User: The target is a STAS domain-containing protein from Marinomonas.

Target sequence: MSYVEIYDDLIKVKLFGVVNRFDDYTLEFLSDMKVSKIEFDFKNAETIDSYFVGLFFMLYTKGTISFDFYRVNNYCRDVLDMACVYQLVNY

Starting antibody Fv, numbered sequentially along each chain: VH: EVQLVESGGGLVQPKGSLKLSCAASGFKLSHSAMNWVRQAPGKGLEWVARIRINKKKIVTYYADSVKDRFTISRDDSQSMLYLQMNNLKTEDTAMYYCVRDNLDYWGQGTSVTVSS VL: DIQMTQSPASLSASVGETVTITCRASGNIYSRLAWFQQKQGKSPQLLVYNADDLADGVPSRFSGSGSGTQYSLKINSLQPEDFGSYYCQHDSREPWTFGGGTKLEIK

Computed backbone of the complex, before any changes:
Amino acid sequence: MSYVEIYDDLIKVKLFGVVNRFDDYTLEFLSDMKVSKIEFDFKNAETIDSYFVGLFFMLYTKGTISFDFYRVNNYCRDVLDMACVYQLVNY
Amino acid sequence: EVQLVESGGGLVQPKGSLKLSCAASGFKLSHSAMNWVRQAPGKGLEWVARIRINKKKIVTYYADSVKDRFTISRDDSQSMLYLQMNNLKTEDTAMYYCVRDNLDYWGQGTSVTVSS
Amino acid sequence: DIQMTQSPASLSASVGETVTITCRASGNIYSRLAWFQQKQGKSPQLLVYNADDLADGVPSRFSGSGSGTQYSLKINSLQPEDFGSYYCQHDSREPWTFGGGTKLEIK
């Protein structure tokens, strides 16, 4: 589950619980928005999986967005590490 | 557990140079952004420099007060963060802290005194 | 660059009182504001991040609030261990800056 907050050219995505999908609103919004920065806030995330990683890579390949991963817990960190996300952005 | 241990501080004359080190353990240094923050005696905190990976590249950031004089770097294979300080000034006198990511973990600090 | 103006610079209070420290940013920092506590002779410790999220292990008598350019840290029912220095800091966009600090002393 996720909440999206929008500021000028910054999007904050707050993650909650088991993050294995985003609602249609969030997906459409992230796909179409022209922003320079996305922040993923993991404070309330329990787990993520390949769905989140796939979404991150899709957004990353646009080439115009910088990312910030905030308050990543150990479980989510292990998933990001296994997907080699650390080669693209630190968290 | 995360540990950050700074070293390399000391007494140095103005226009001199000094290289600070920070040994990191309990996490993979190459996966996290890292910072130096300083505090002059009896004064507040000042963020100094940051190093991170962004868009597959190492990116560095500096406070205006140290830009072009200080260089942040890291050796991921040895889990070491560095701050090369050149052309030192008396106003660079401070306790220097090695700090992880968005300042969630702080080392104990190493003291630098720039004095004639 | 974004400058942080913190007030008051010093504050005297008694155990059990409620105090508020404020921080103003010179531009919108989008709630990317942290509060730190520093006790004499020690490294700073994170209290609050994202303006109102308590760091792990921080007592609930601490609370942060604010948005845009105006932020506050409130400490309810002061305890003896709460005396020390407090700093706000933004991490919205580099360079990062701290407020000037607030020294909280026992009356």
């Amino acid at each position: 589950m996720s909440y999206v907050e929008i500021y000028d050219d910054l999007i904050k995505v707050k993650l909650f619980g088991v993050v294995n999908r985003f609602d249609d609103y969030t997906l459409e919004f992230l796909s179409d928005m022209k922003v320079s920065k996305i922040e993923f806030d993991f404070k309330n995330a329990e787990t993520i999986d390949s769905y989140f990683v796939g979404l991150f890579f899709m957004l990353y390949t646009k080439g115009t967005i910088s990312f910030d991963f905030y308050r990543v817990n150990n479980y989510c960190r292990d998933v990001l590490d296994m997907a080699c996300v650390y080669q693209l952005v630190n968290y | 557990e995360v540990q950050l241990v700074e070293s390399g501080g000391g007494l140095v004359q103005p226009k001199g140079s000094l290289k600070l080190s920070c040994a990191a353990s309990g996490f993979k240094l190459s996966h996290s952004a890292m910072n130096w923050v300083r505090q002059a005696p009896g004064k507040g905190l000042e963020w100094v420099a940051r190093i991170r990976i962004n868009k597959k590249k190492i990116v560095t950031y500096y406070a205006d007060s140290v830009k072009d004089r200080f260089t942040i770097s890291r050796d991921d294979s040895q889990s070491m963060l560095y701050l090369q300080m050149n052309n030192l000034k008396t106003e660079d006198t401070a306790m220097y802290y090695c700090v992880r990511d968005n300042l969630d973990y702080w080392g104990q600090g190493t003291s630098v005194t720039v004095s004639s | 660059d974004i400058q942080m103006t913190q007030s008051p610079a010093s504050l005297s209070a008694s155990v059990g009182e409620t105090v508020t420290i404020t921080c103003r940013a010179s531009g919108n920092i989008y709630s990317r504001l942290a509060w730190f506590q520093q006790k004499q002779g020690k490294s700073p410790q994170l209290l609050v991040y994202n303006a109102d999220d308590l760091a792990d292990g921080v007592p609930s008598r601490f609370s942060g609030s604010g948005s845009g350019t105006q932020y506050s840290l409130k400490i309810n029912s002061l305890q003896p261990e709460d005396f020390g220095s407090y700093y706000c800091q933004h991490d919205s966009r580099e360079p990062w800056t701290f407020g000037g600090g607030t020294k909280l002393e026992i009356k």

All structures and outcomes here are computational predictions of the interface, not measurements. What does heavy-chain H31R do?

Model: Predicted affinity is lower. His31, in CDR-H1, hydrogen-bonds to target Asp81, rests against Tyr86 and uses its backbone to hold Asn90 and Tyr91. The arginine candidate yields no reliable pose, so its contacts cannot explain the loss. Histidine stays.

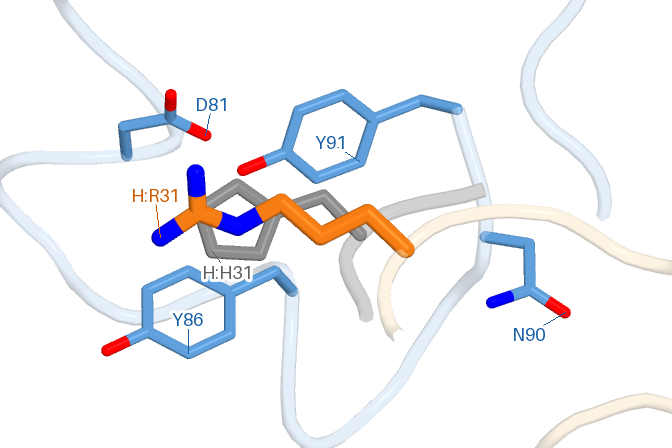
Heavy-chain H31R near target Asp81, Tyr86, Asn90 and Tyr91, with the old side chain gray, the new one orange and target residues blue. Here and below, any dashes link polar atoms that lie close in one sampled model; a bond that most other predictions lack is treated as absent in the text.

User: What about heavy-chain N54I?

Model: The modelled interaction gets weaker. Asn54, in CDR-H2, only grazes target Ser66, Phe67 and Leu88, and isoleucine just brushes Leu88. Its neighbours shift toward target Gln87, losing backbone hydrogen bonds with Leu88 and Asn90. A branched, nonpolar side chain may distort this loop, and the change is dropped.

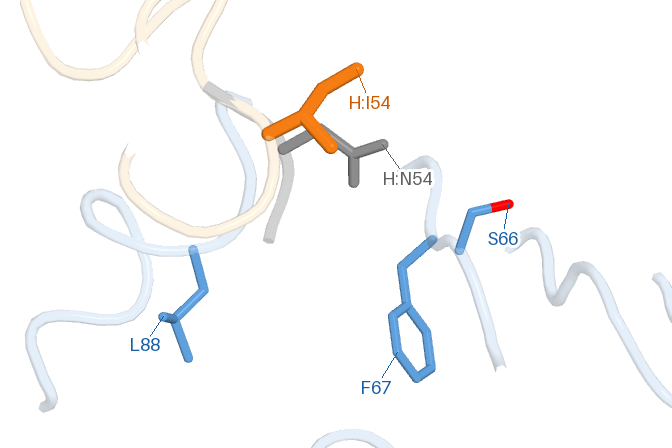
Heavy-chain N54I near target Ser66, Phe67 and Leu88.

User: And N54D at that position?

Model: This is predicted to strengthen binding and enters the working design. Aspartate makes only slight contact with target Ser66 and Leu88, so the contacts do not explain the gain. It keeps asparagine's shape while adding a negative charge, which may suit this lysine-rich loop.

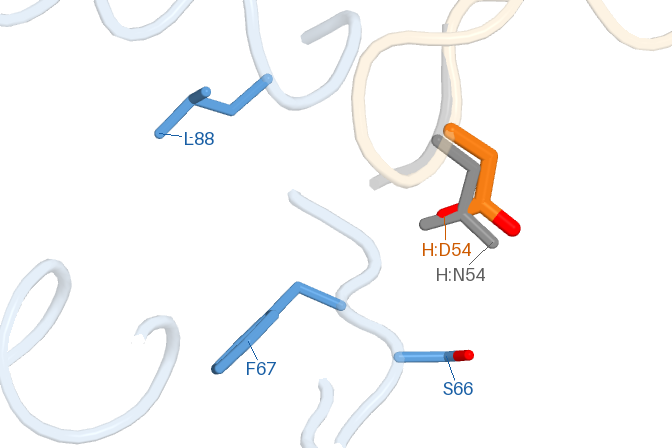
Heavy-chain N54D beside target Ser66, Phe67 and Leu88.

User: With Asp54 in place, how does heavy-chain H31R fare?

Model: Predicted affinity is about the same. Arginine replaces histidine's hydrogen bond to target Asp81 with a salt bridge, but the backbone bonds from heavy-chain positions 31 and 53 to target Asn90 are partly lost. These effects may cancel, and His31 remains.

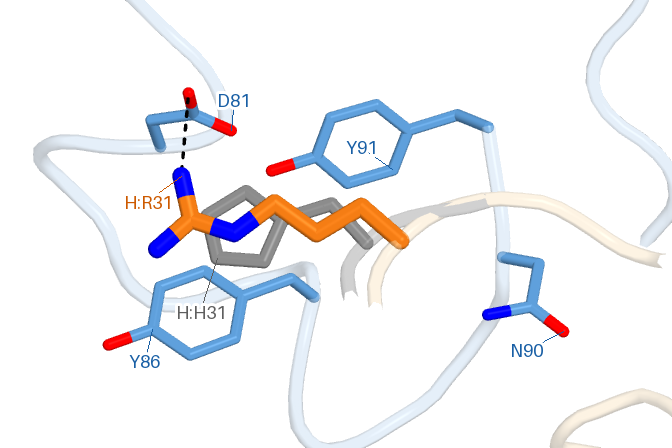
Heavy-chain H31R with target Asp81, Tyr86, Asn90 and Tyr91.

User: What happens with light-chain L54P?

Model: The modelled interaction hardly changes. Leu54, in CDR-L2, makes a backbone hydrogen bond to target Lys43, whereas proline scarcely reaches that residue. The bond appears dispensable, but the candidate offers no gain and is set aside.

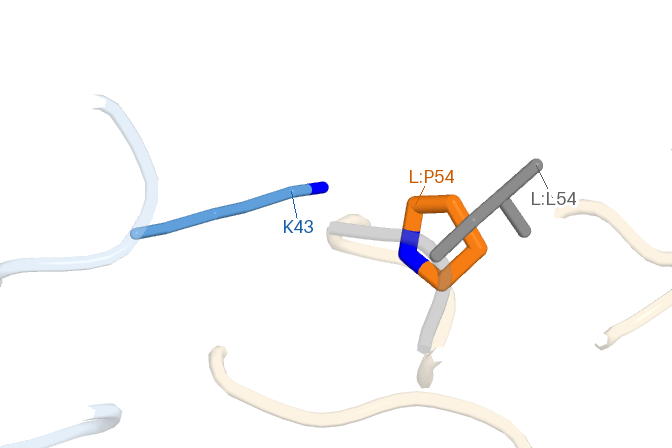
Light-chain L54P near target Lys43.

User: And heavy-chain I53Y?

Model: Predicted affinity is much lower, so isoleucine stays. Ile53, in CDR-H2, nestles against target Leu88, Val89 and Asn90, with backbone hydrogen bonding to Asn90. No trustworthy pose emerges for tyrosine. Its ring may be too large for the space, though that is an inference.

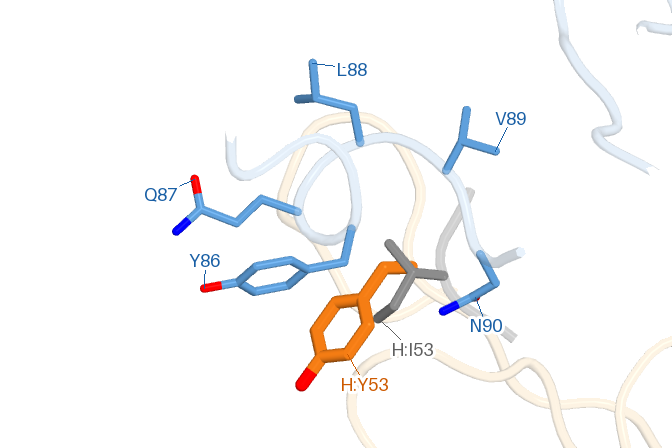
Heavy-chain I53Y beside target Tyr86 through Asn90.

User: What does heavy-chain K56G do?

Model: The modelled interaction gets stronger, and Gly56 joins the working design. Lys56, in CDR-H2, leans on target Leu88 and pairs with its backbone. Glycine keeps that hydrogen bond, while heavy-chain Lys55 settles against target Ser66 and light-chain Tyr49 bonds to target Arg71. Glycine's flexibility may let the antibody seat better.

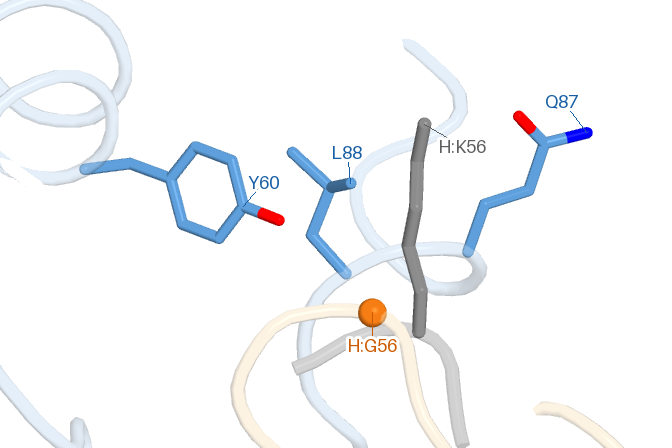
Heavy-chain K56G near target Tyr60, Gln87 and Leu88.

User: How about light-chain Y30W?

Model: It is predicted to weaken binding and is not kept. Tyr30, in CDR-L1, lies against target Tyr7 and Leu10 and makes a backbone hydrogen bond to Lys12. Tryptophan does the same, leaving the loss unexplained by the contacts.

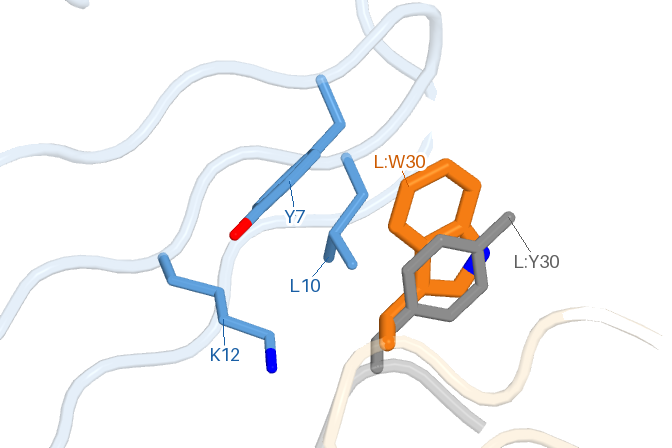
Light-chain Y30W with target Tyr7, Leu10 and Lys12.

User: And light-chain D56E?

Model: Predicted affinity is essentially unchanged. Either acid at this CDR-L2 position only skims target Arg71, so the extra length brings no salt bridge. Aspartate is retained.

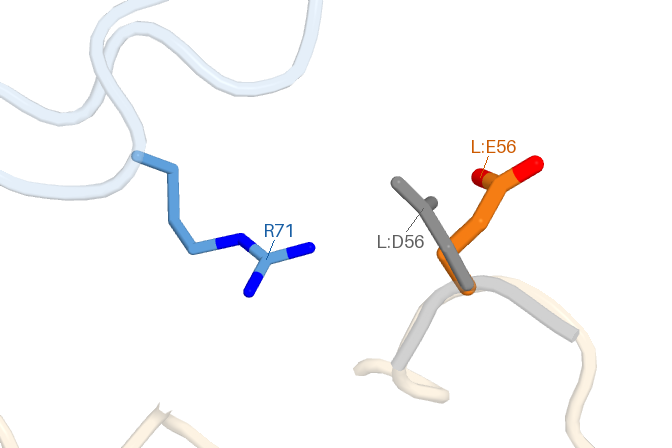
Light-chain D56E near target Arg71.

User: What about light-chain R32K?

Model: The modelled interaction gets weaker, so Arg32 stays. This CDR-L1 arginine forms salt bridges with target Glu39 and Asp68, and both hydrogen-bonds to and lies against Tyr70. Lysine preserves the polar contacts but loses the packing with Tyr70, and light-chain Ser92 loses its backbone bond to target Lys37. Arginine's flat guanidinium group probably suits the aromatic ring better.

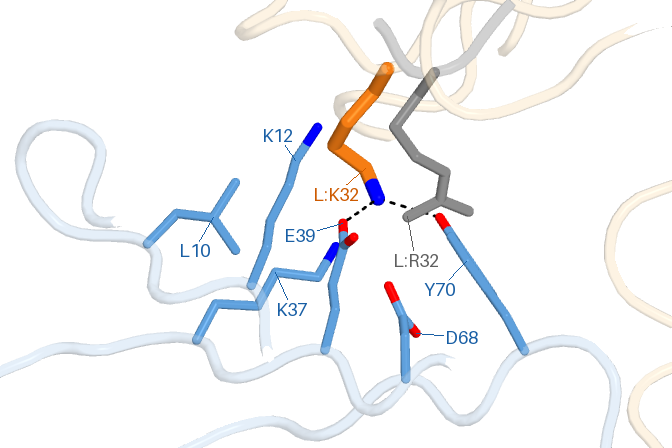
Light-chain R32K among target Lys37, Glu39, Asp68 and Tyr70.

User: How does heavy-chain S32Y fare?

Model: Predicted affinity is higher, and the change is carried forward. Ser32, in CDR-H1, has only marginal contact with target Asn90. Tyrosine reaches Arg77 on a target helix, lying against it and forming a hydrogen bond, while heavy-chain Ala33 closes onto Asn90. A ring with a hydroxyl suits arginine, which likely contributes to the gain.

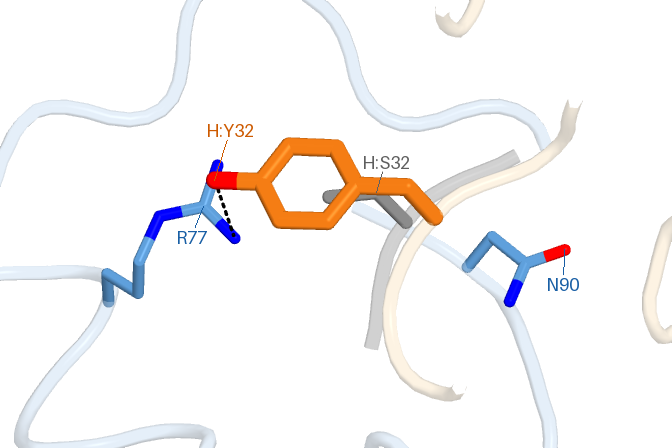
Heavy-chain S32Y with target Arg77 and Asn90.

User: And light-chain A55E?

Model: The modelled interaction stays about level. Ala55, in CDR-L2, has no lasting target contact, and glutamate adds a salt bridge to target Arg71. Among other shifts, however, heavy-chain Arg52 loses its salt bridge to target Asp68, and heavy-chain Lys55 its bond to Tyr60. The trade may be even, and alanine remains.

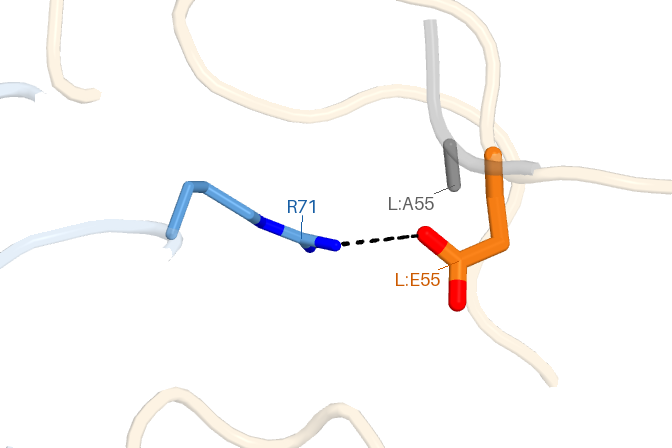
Light-chain A55E beside target Arg71.

User: What does heavy-chain H31L do?

Model: It is predicted to weaken binding greatly and is dropped. In the working design, His31 touches target Tyr86 and makes backbone bonds to Asn90 and Tyr91. Leucine keeps the first two contacts but loses the bond to Tyr91. A purely nonpolar side chain may also sit poorly near target Asp81.

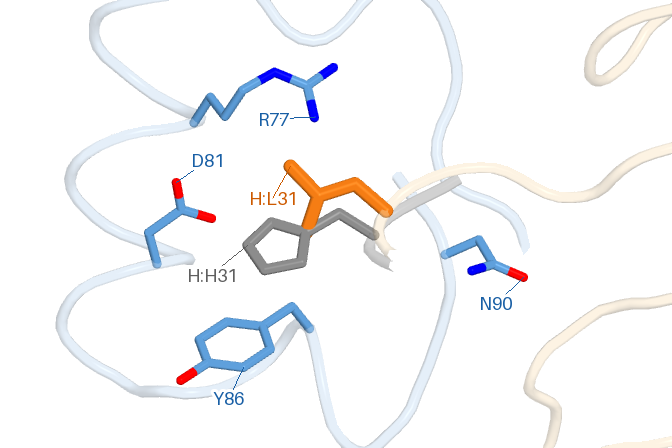
Heavy-chain H31L near target Arg77, Asp81, Tyr86 and Asn90.

User: How about heavy-chain K55S?

Model: Predicted affinity is far lower, so lysine stays. Lys55, in CDR-H2, stretches along target Ile65 and Ser66 and makes a backbone-mediated hydrogen bond with Tyr60. Serine gives these up for a backbone bond with target Leu88, which apparently cannot replace the long side chain's reach.

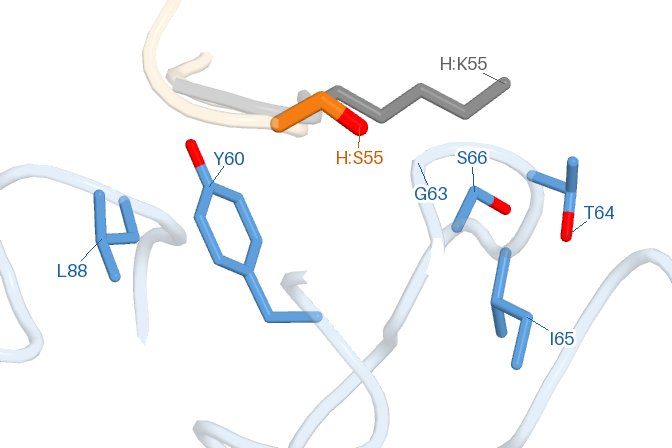
Heavy-chain K55S with target Tyr60, Ile65, Ser66 and Leu88.

User: And heavy-chain H31R, now alongside Asp54, Gly56 and Tyr32?

Model: The modelled interaction gets stronger, and arginine is kept. His31 no longer bonds to target Asp81 in this background. Arginine forms a salt bridge there, adds packing against Tyr91, and preserves the Tyr86 contact and the backbone bonds to Asn90 and Tyr91. Its value evidently depends on the surrounding residues, although no candidate separates the influence of Gly56 from that of Tyr32.

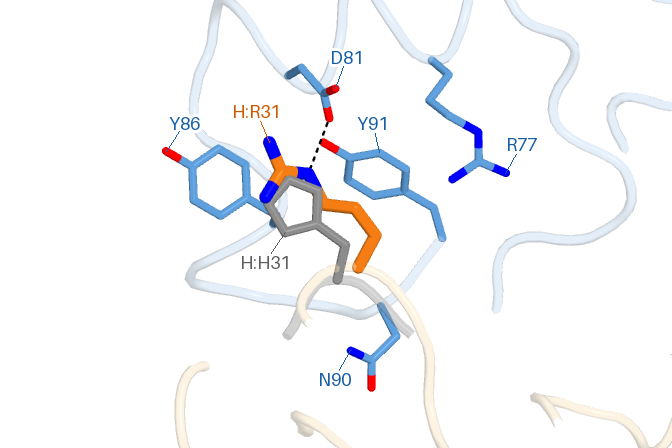
Heavy-chain H31R among target Arg77, Asp81, Tyr86, Asn90 and Tyr91.

User: Which design comes out best?

Model: The one with heavy-chain H31R+S32Y+N54D+K56G and the original light chain. Its predicted affinity is much higher than the starting design's, and its interface is modelled with confidence.

Final sequences: VH: EVQLVESGGGLVQPKGSLKLSCAASGFKLSRYAMNWVRQAPGKGLEWVARIRIDKGKIVTYYADSVKDRFTISRDDSQSMLYLQMNNLKTEDTAMYYCVRDNLDYWGQGTSVTVSS VL: DIQMTQSPASLSASVGETVTITCRASGNIYSRLAWFQQKQGKSPQLLVYNADDLADGVPSRFSGSGSGTQYSLKINSLQPEDFGSYYCQHDSREPWTFGGGTKLEIK

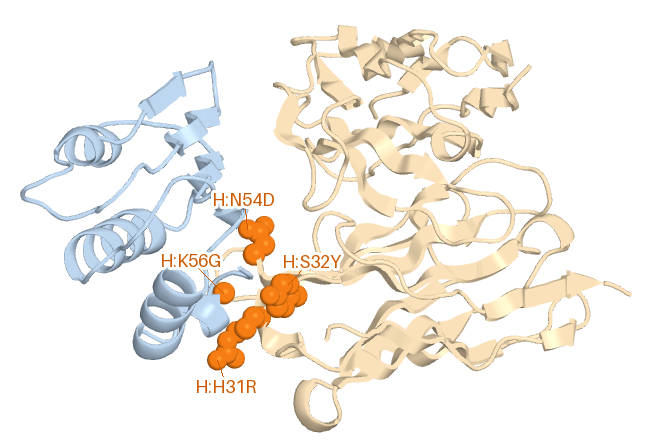
The final complex, with the target pale blue, the binder pale orange and side chains that differ from the start as orange spheres.

User: What does this target want from a binder?

Model: The predictions favor a heavy chain that grips the target's C-terminal stretch, Leu88 to Tyr91, through backbone hydrogen bonds and close packing by Ile53. They favor heavy-chain Tyr32 against target Arg77 and, with the other retained changes present, Arg31 reaching target Asp81. In CDR-H2, they favor aspartate at 54, which ends up hydrogen-bonded to target Ser66, a long lysine at 55 along target Thr64 and Ile65, and glycine at 56. On the light chain, they favor Tyr30 against target Tyr7 and Leu10, and Arg32 against target Tyr70.

They disfavor larger rings at heavy-chain 53 and light-chain 30, branched nonpolar residues at heavy-chain 31 and 54, serine at heavy-chain 55 and lysine at light-chain 32. The CDR-L2 changes make little predicted difference, even with a new salt bridge, so an added contact is best judged together with what shifts around it.